Mutating a minibinder against a Suppressor of fused domain protein

The target is a Suppressor of fused domain protein from Actinomycetes.

Target sequence: MTADDGFLGHLEQHLGEIRHIESGHYDLVEFHLPDPGISTVITNGLRFQSLTSTRPQELVCSLWEGQRDIARYFVDSMAGVLLEQGRGLEYGAVVVNDRPVLEGTEMHGVLAHPSPYFGSDFDLFLDASGEPAVQIITLMPVTAPEAALVEAEDADELFERFWAKRPNLLDVTRPSAV

Starting binder sequence: MSFDELFASGGLRPPPVDWRIVTKAKGGLSPDERFERAFARLRRFKEFKIEELLEHFPDASREEVEEAYDEYRARLL

Predicted structure:
């Protein structure tokens, strides 16, 4: 058991009441915003693992409330990949599969990014001296054309398409914006 | 099969997925540069949303709209 560094308090400040914790090698912490109905799943403990990265990191995914188990899957499976390879994610990276992650959706992967959903001070947990201690990485589900656009250009071009098309980024059943 | 049906029968056991990490390394951006660009991107997106909200709520001041954006789910895409 590592000492409490205040990370859960940071999460509660931004995400509200903890609804569930699934304990394991790291914890999966679940939150629910009832209006408009958003489920958020975030790791608690990944920051203590020996991952090559700029800062210790935790992974988060937010989706519509009916897709909580999908958000948990993205976070848990991605954390497993990072632990296996010993390297963390950088903002702007895409992680893909050759076919849809879930049948009936066009989602082929995730974009690693700061949160477009929560306040601007959510993404960096600061230590007592005010220095960045944990980088929170949002996993944003993306389609194959969207991931390919990021790979060929960058996330700036993808976000221009998001602004133009206004897709529901919290819904894995959405059509592609590219 | 819907994803609800997929998870309901076996709990949290989605089908196997072979993730391949693709880090965009074009141009040789450092991790700090990637960090800064990602936040700059969100700041630009916030400004677009603020302008949209000002058009929708013409009686609100910019400060009121910015406070609402920061406080409420107006920052959701």
């Amino acid at each position: 058991m590592t000492a409490d560094d205040g990370f859960l308090g940071h999460l509660e400040q931004h995400l509200g009441e903890i609804r569930h914790i699934e304990s394991g090698h790291y914890d999966l912490v679940e939150f629910h915003l009832p209006d408009p109905g958003i489920s958020t799943v975030i790791t608690n403990g990944l920051r203590f693992q020996s991952l090559t990265s700029t800062r210790p990191q935790e992974l988060v995914c937010s989706l519509w409330e009916g897709q909580r188990d999908i958000a948990r899957y993205f976070v848990d499976s991605m954390a497993g990949v990072l632990l296996e390879q010993g390297r963390g994610l950088e903002y702007g990276a895409v992680v893909v599969n050759d076919r849809p992650v879930l049948e009936g959706t066009e989602m082929h992967g995730v974009l690693a990014h700061p949160s477009p959903y929560f306040g601007s001070d959510f993404d960096l947990f600061l230590d007592a001296s005010g220095e960045p201690a944990v980088q929170i990485i949002t996993l944003m589900p993306v389609t194959a054309p969207e991931a390919a656009l990021v790979e060929a250009e960058d996330a700036d071009e993808l976000f221009e398409r998001f602004w133009a098309k206004r897709p529901n980024l919290l819904d894995v059943t959405r059509p592609s914006a590219v | 099969m819907s994803f609800d049906e997929l998870f309901a029968s076996g709990g949290l056991r989605p089908p196997p997925v072979d993730w391949r990490i693709v880090t965009k390394a074009k141009g040789g951006l450092s991790p700090d540069e990637r960090f800064e660009r990602a936040f700059a991107r969100l700041r630009r997106f916030k400004e677009f949303k603020i302008e949209e909200l000002l058009e929708h709520f013409p009686d609100a001041s910019r400060e009121e709209v910015e406070e609402a954006y920061d406080e409420y789910r107006a920052r959701l895409l």

The structures and outcomes described here are all predictions, untested by experiment.

The first mutant is F45->A + E52->W. Both binder residues lie in helix 2 against target W163, and E52 also forms a salt bridge with target R166. Predicted affinity falls. Alanine still reaches W163, but the tryptophan only grazes R166, so a smaller packing surface and a lost charge pair are likely costs. The parent sequence changes only when a mutant improves on it.

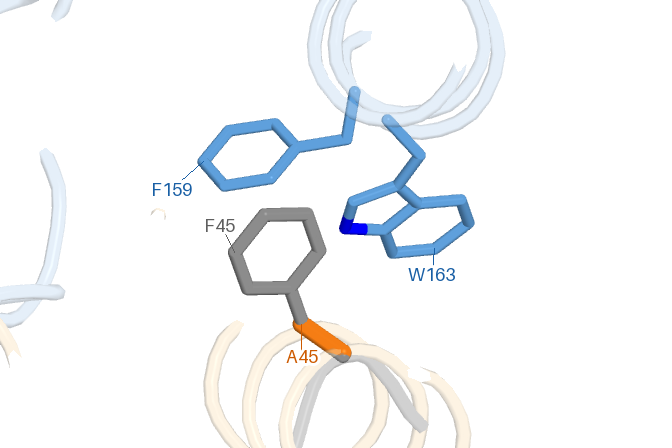
F45->A beside target F159 and W163, with the old side chain gray, the new one orange and target residues blue. These views use one predicted model apiece and draw its polar contacts as dashes; the text goes by what most predictions agree on, which may be fewer bonds.

In F7->Y + D18->A + R41->Q + F48->M, the original F7 touches target D69 and Y73, D18 hydrogen-bonds through its backbone to N97, and F48 rests on W163. Binder R41 hydrogen-bonds to target H113, pairs with D156 and lies against A155 and F159. The combination is computed to be unfavorable. Glutamine keeps the H113 bond but loses the salt bridge and F159 contact, one possible cause among four mutations.

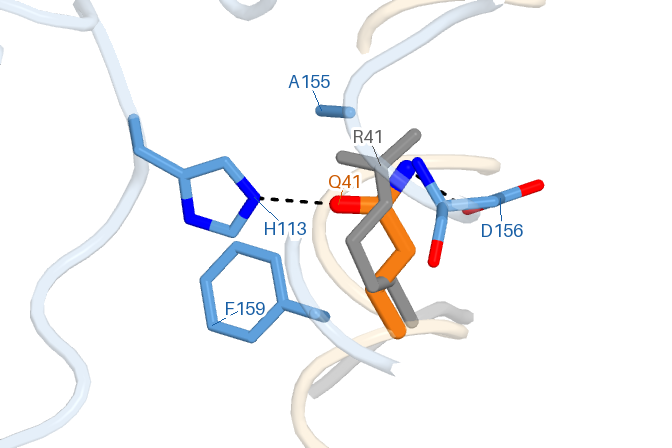
R41->Q with target H113, A155, D156 and F159.

F7->L + I21->V alters the same helix 1 phenylalanine and a strand residue lying on target L89 and V95. The prediction is essentially unchanged. Leucine makes no lasting contact and valine keeps only V95, suggesting that the lost packing matters little here.

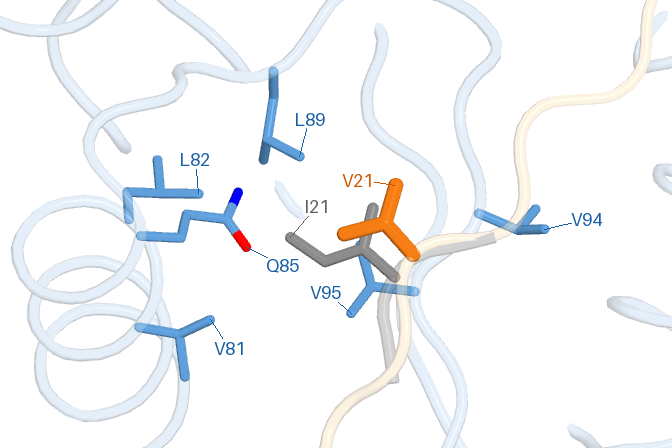
I21->V near target V81, L89 and V95.

Next is I21->L + P31->K + A38->L + R73->K. Besides the I21 contacts, this affects P31 on target E90, A38 on target Y91 and P114, and R73, which brushes target L33. Predicted affinity falls sharply. No reliable bound structure emerges, so contacts cannot explain the drop, though leucine might be too bulky for the alanine's place.

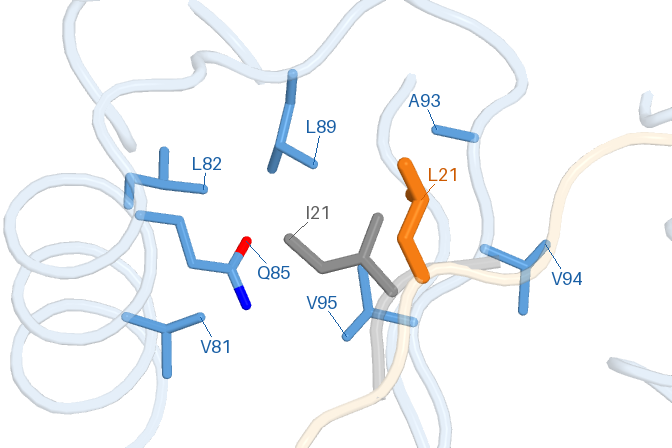
I21->L with target V81, L89 and V95.

F7->L + W19->F + F48->R + Y72->N revisits positions 7 and 48. Binder W19, in a loop, covers a hydrophobic target patch including M78, V81 and V95 and hydrogen-bonds to S77, while Y72 has no stable partner. The mutant comes out ahead in the prediction and becomes the parent sequence. F19 retains V81 and V95, and R48 stays on target W163 while taking over the E160 salt bridge from binder R44. Arginine plausibly suits an aromatic ring with an acid beside it, but its contribution is not isolated.

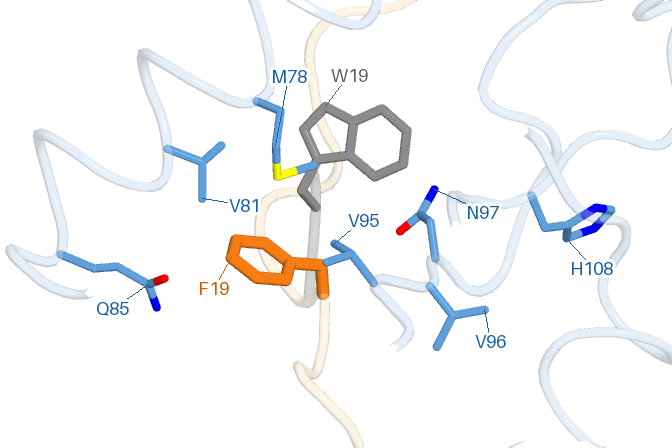
W19->F among target M78, V81, V95 and V96.

R13->M + R73->S replaces a loop arginine paired with target E103 and a helix 3 arginine now lying along target P116 to G119. The result is computed to be neutral. Methionine skims target Y73 and L102, and serine hydrogen-bonds to the Y117 backbone. Neither arginine appears essential.

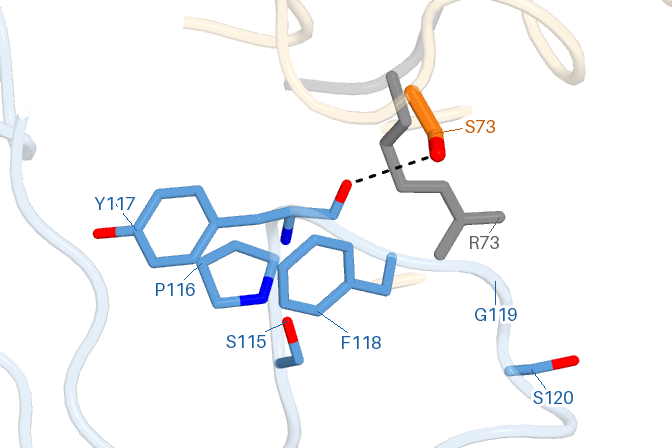
R73->S beside target residues S115 to S120.

In L12->Y + R48->V, the leucine has no settled contact, whereas the arginine engages target E160 and W163. The pair is expected to hurt. Tyrosine hardly reaches target L102 and E103, and valine keeps only W163. Losing the salt bridge probably contributes, and binder L42 and F45 also leave target F159.

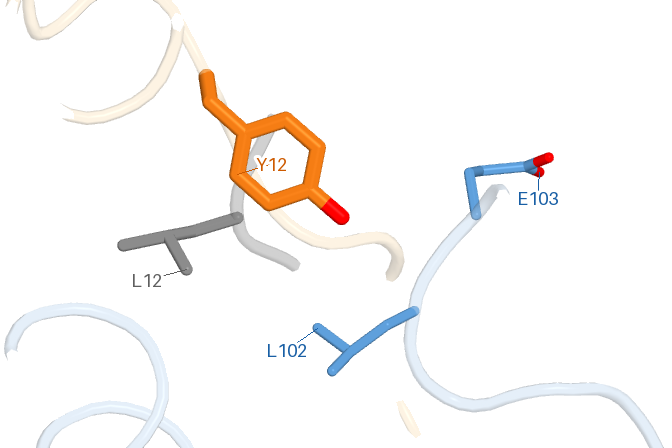
L12->Y near target L102 and E103, with the old binder overlaid on the new pose.

L6->M + L12->V changes a helix 1 residue that grazes target E103 and the same unengaged loop leucine. Predicted affinity holds level. Neither replacement finds a steady partner, as might be expected at the fringe of an interface.

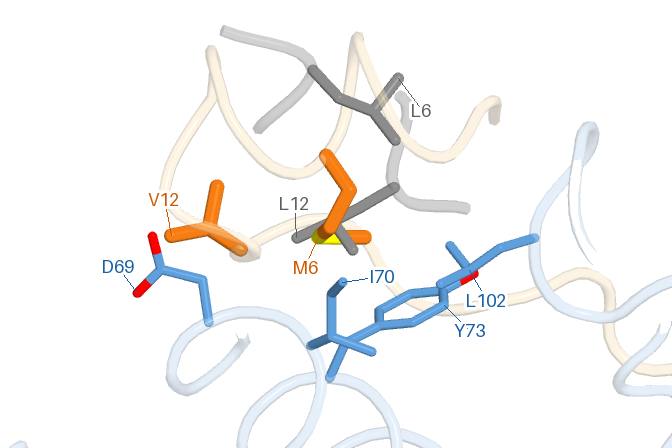
L6->M + L12->V near target D69, I70, Y73 and L102, with the old binder overlaid on the new pose.

R13->Y + F19->L + R48->I + E52->Y replaces the ring on target V81 and V95, along with the residues paired with target E103, E160 and R166. It comes out behind in the prediction. Leucine keeps both valine contacts and the other new side chains all pack against the target, but those salt bridges disappear. Packing alone seems a poor substitute for complementary charge.

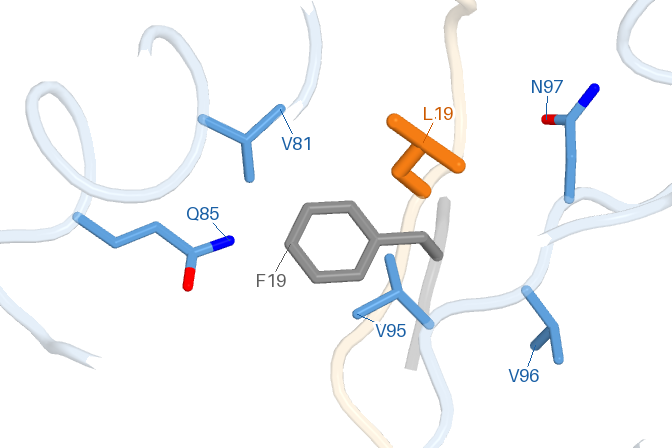
F19->L with target V81, V95 and N97.

In L6->F + D32->P + F35->Y + F45->Y, the first two residues start with only glancing contacts. Binder F35 sits on target Y91, L124 and Q135, and F45 on F159 and W163. The prediction shows little change. F6 and P32 have no stable contacts, Y45 keeps the same partners, and Y35 trades L124 for target T54 and a hydrogen bond to E90. Both aromatic sites apparently accommodate a hydroxyl group.

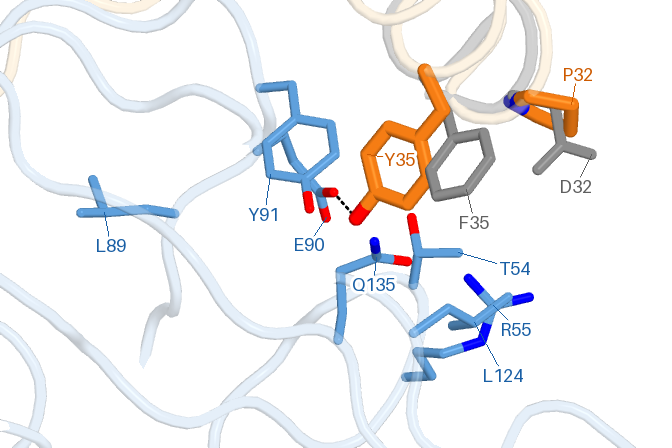
F35->Y + D32->P with target T54, E90, Y91, L124 and Q135.

K24->P + L77->F changes two loop residues: K24 just reaches target E153, and L77 lies on target P116, Y117 and L169. Predicted affinity rises, and both mutations enter the parent sequence. Proline settles against target V150 and phenylalanine against P116 and L169. Proline may stiffen the loop after the binder's strand, while the ring may fit its nonpolar site better.

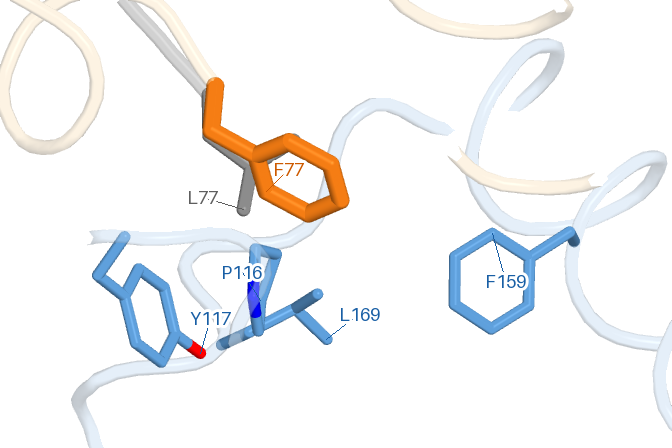
L77->F with target P116, Y117, F159 and L169.

P16->A + F45->W replaces a loop proline that brushes target V81 and the ring on target F159 and W163. This is computed to be favorable and gives the new parent sequence. Alanine has no lasting contact, while tryptophan keeps both partners and adds target F162, although binder L42 loses F159. Broader aromatic packing is the likelier explanation, but the two mutations are not tried separately.

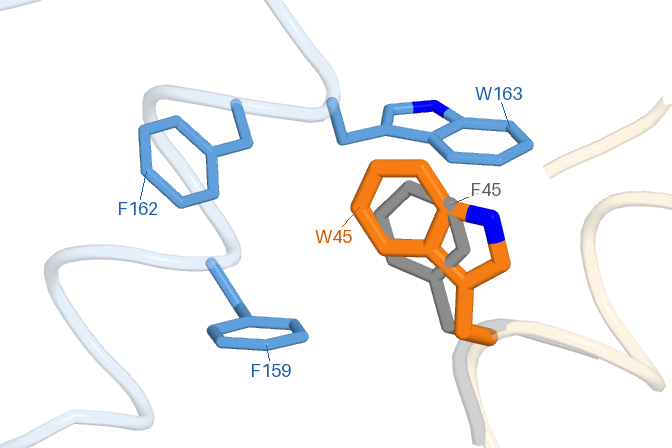
F45->W against target F159, F162 and W163.

D32->L + R41->K + R73->H + R75->Y changes an aspartate grazing target T54 and three arginines: R41 at target H113 and D156, R73 along Y117 to G119, and R75 paired with D35. The mutant comes out far behind in the prediction. Lysine keeps R41's partners and histidine stays on Y117 and F118, but L32 and Y75 are unengaged. Binder R20 and R44 also lose salt bridges to target E151 and D156, so weaker charge pairing may contribute.

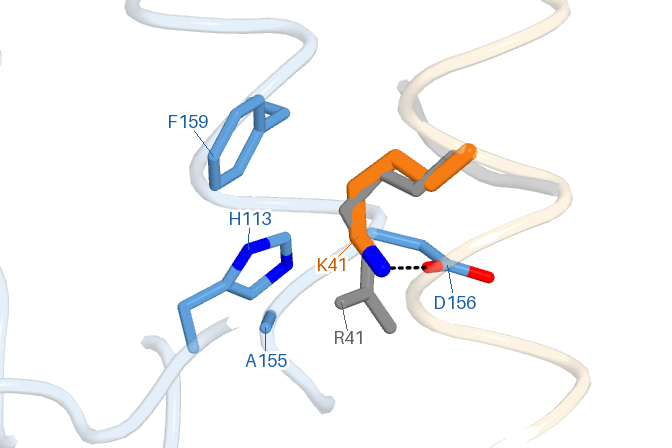
R41->K with target H113, A155, D156 and F159.

In R20->I + F77->L, the strand arginine packs against target V96 and pairs with E151, and the phenylalanine touches target P116, F159 and L169. Predicted affinity falls. Isoleucine keeps only the backbone hydrogen bond to V96, and leucine contacts P116 and Y117. Either the lost salt bridge or the lost ring could be responsible.

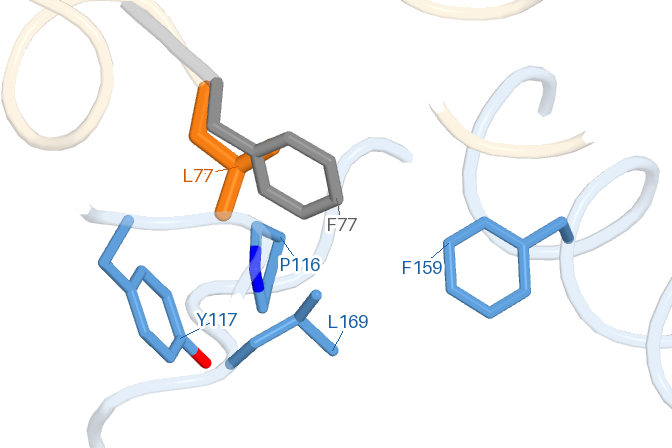
F77->L with target P116, Y117, F159 and L169.

S2->K + A8->S alters the binder's N-terminal region, where S2 skims target D69 and A8 has no regular partner. The mutant ties with the parent sequence in the prediction, probably because neither new residue engages the target steadily.

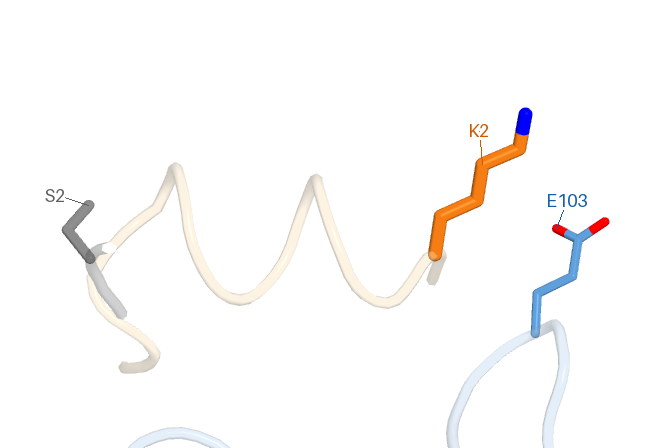
S2->K with target E103, the old binder overlaid on the new pose.

L12->A + F19->Y + R41->K + R73->G involves the unengaged leucine, the ring on the target's V81 and V95 patch, and the arginines at target D156 and Y117. It is expected to hurt badly. A12 remains free and Y19 and K41 keep the same partners, but glycine scarcely reaches Y117, and binder R44 and R75 lose their salt bridges. These contacts explain the drop only partly. Serine is tolerated at position 73, so suspicion falls on glycine loosening the helix, or on K41, which twice accompanies a large predicted loss.

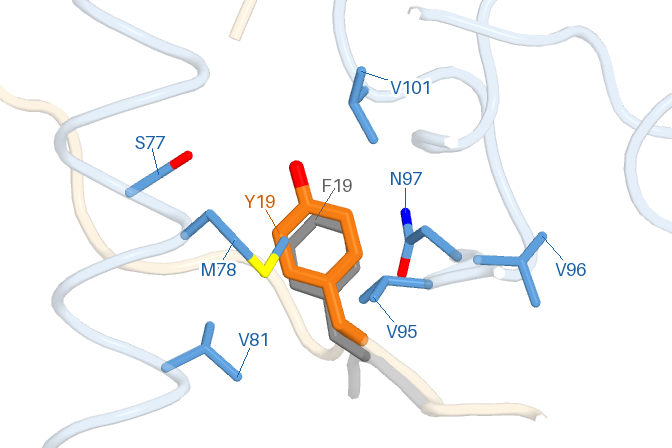
F19->Y among target M78, V81, V95 and V101.

In K26->R + P31->D + R34->D + R75->Y, the original K26 pairs with target E153, P31 rests on E90, R34 brushes E90 and Y91, and R75 pairs with D35. The set is computed to be unfavorable. R26 adds salt bridges to target D154 and E157, but D31 puts a negative charge beside E90, and Y75 swaps its salt bridge for packing on target P36. These costs may outweigh the gains.

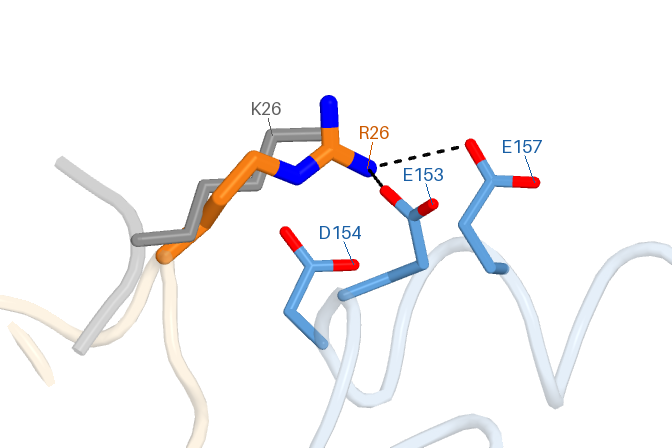
K26->R with target E153, D154 and E157.

The best design overall carries F7->L + P16->A + W19->F + K24->P + F45->W + F48->R + Y72->N + L77->F. It comes out far ahead of the start in the prediction, with a confidently modelled interface.

Final sequence: MSFDELLASGGLRPPAVDFRIVTPAKGGLSPDERFERAFARLRRWKERKIEELLEHFPDASREEVEEAYDENRARLF

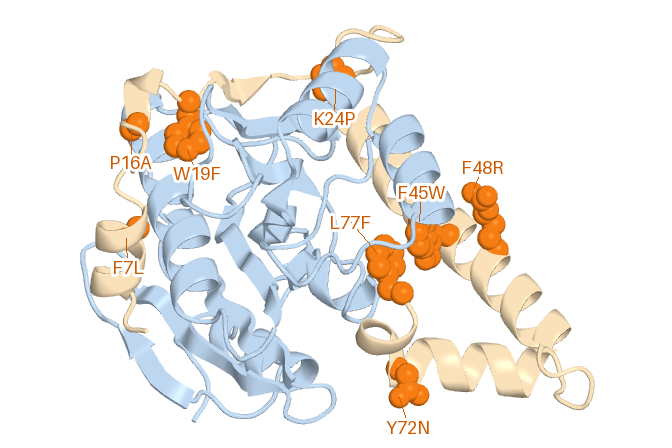
The final complex, with the target pale blue, the binder pale orange and side chains that differ from the start as orange spheres.

The predictions favor a binder whose helix 2 combines aromatic packing with complementary charge. Binder F35, A38 and F39 cover the area around target Y91, and a large ring at position 45 spans target F159, F162 and W163. Arginines at 37, 41, 44 and 48 meet the target acids D154, D156 and E160, while binder E52 pairs with target R166.

They also favor a short strand, with binder R20 and V22 bonded to the backbone of target V96 and V94, flanked by phenylalanine at 19 and proline at 24. At the binder's C-terminal end, R75 pairs with target D35 and F77 covers target P116 and L169. Although every mutation is judged in combination, the predictions argue against trading salt bridges for uncharged side chains, replacing R41, or placing an acid beside target E90, and more tentatively against bulk at position 38 or glycine at 73.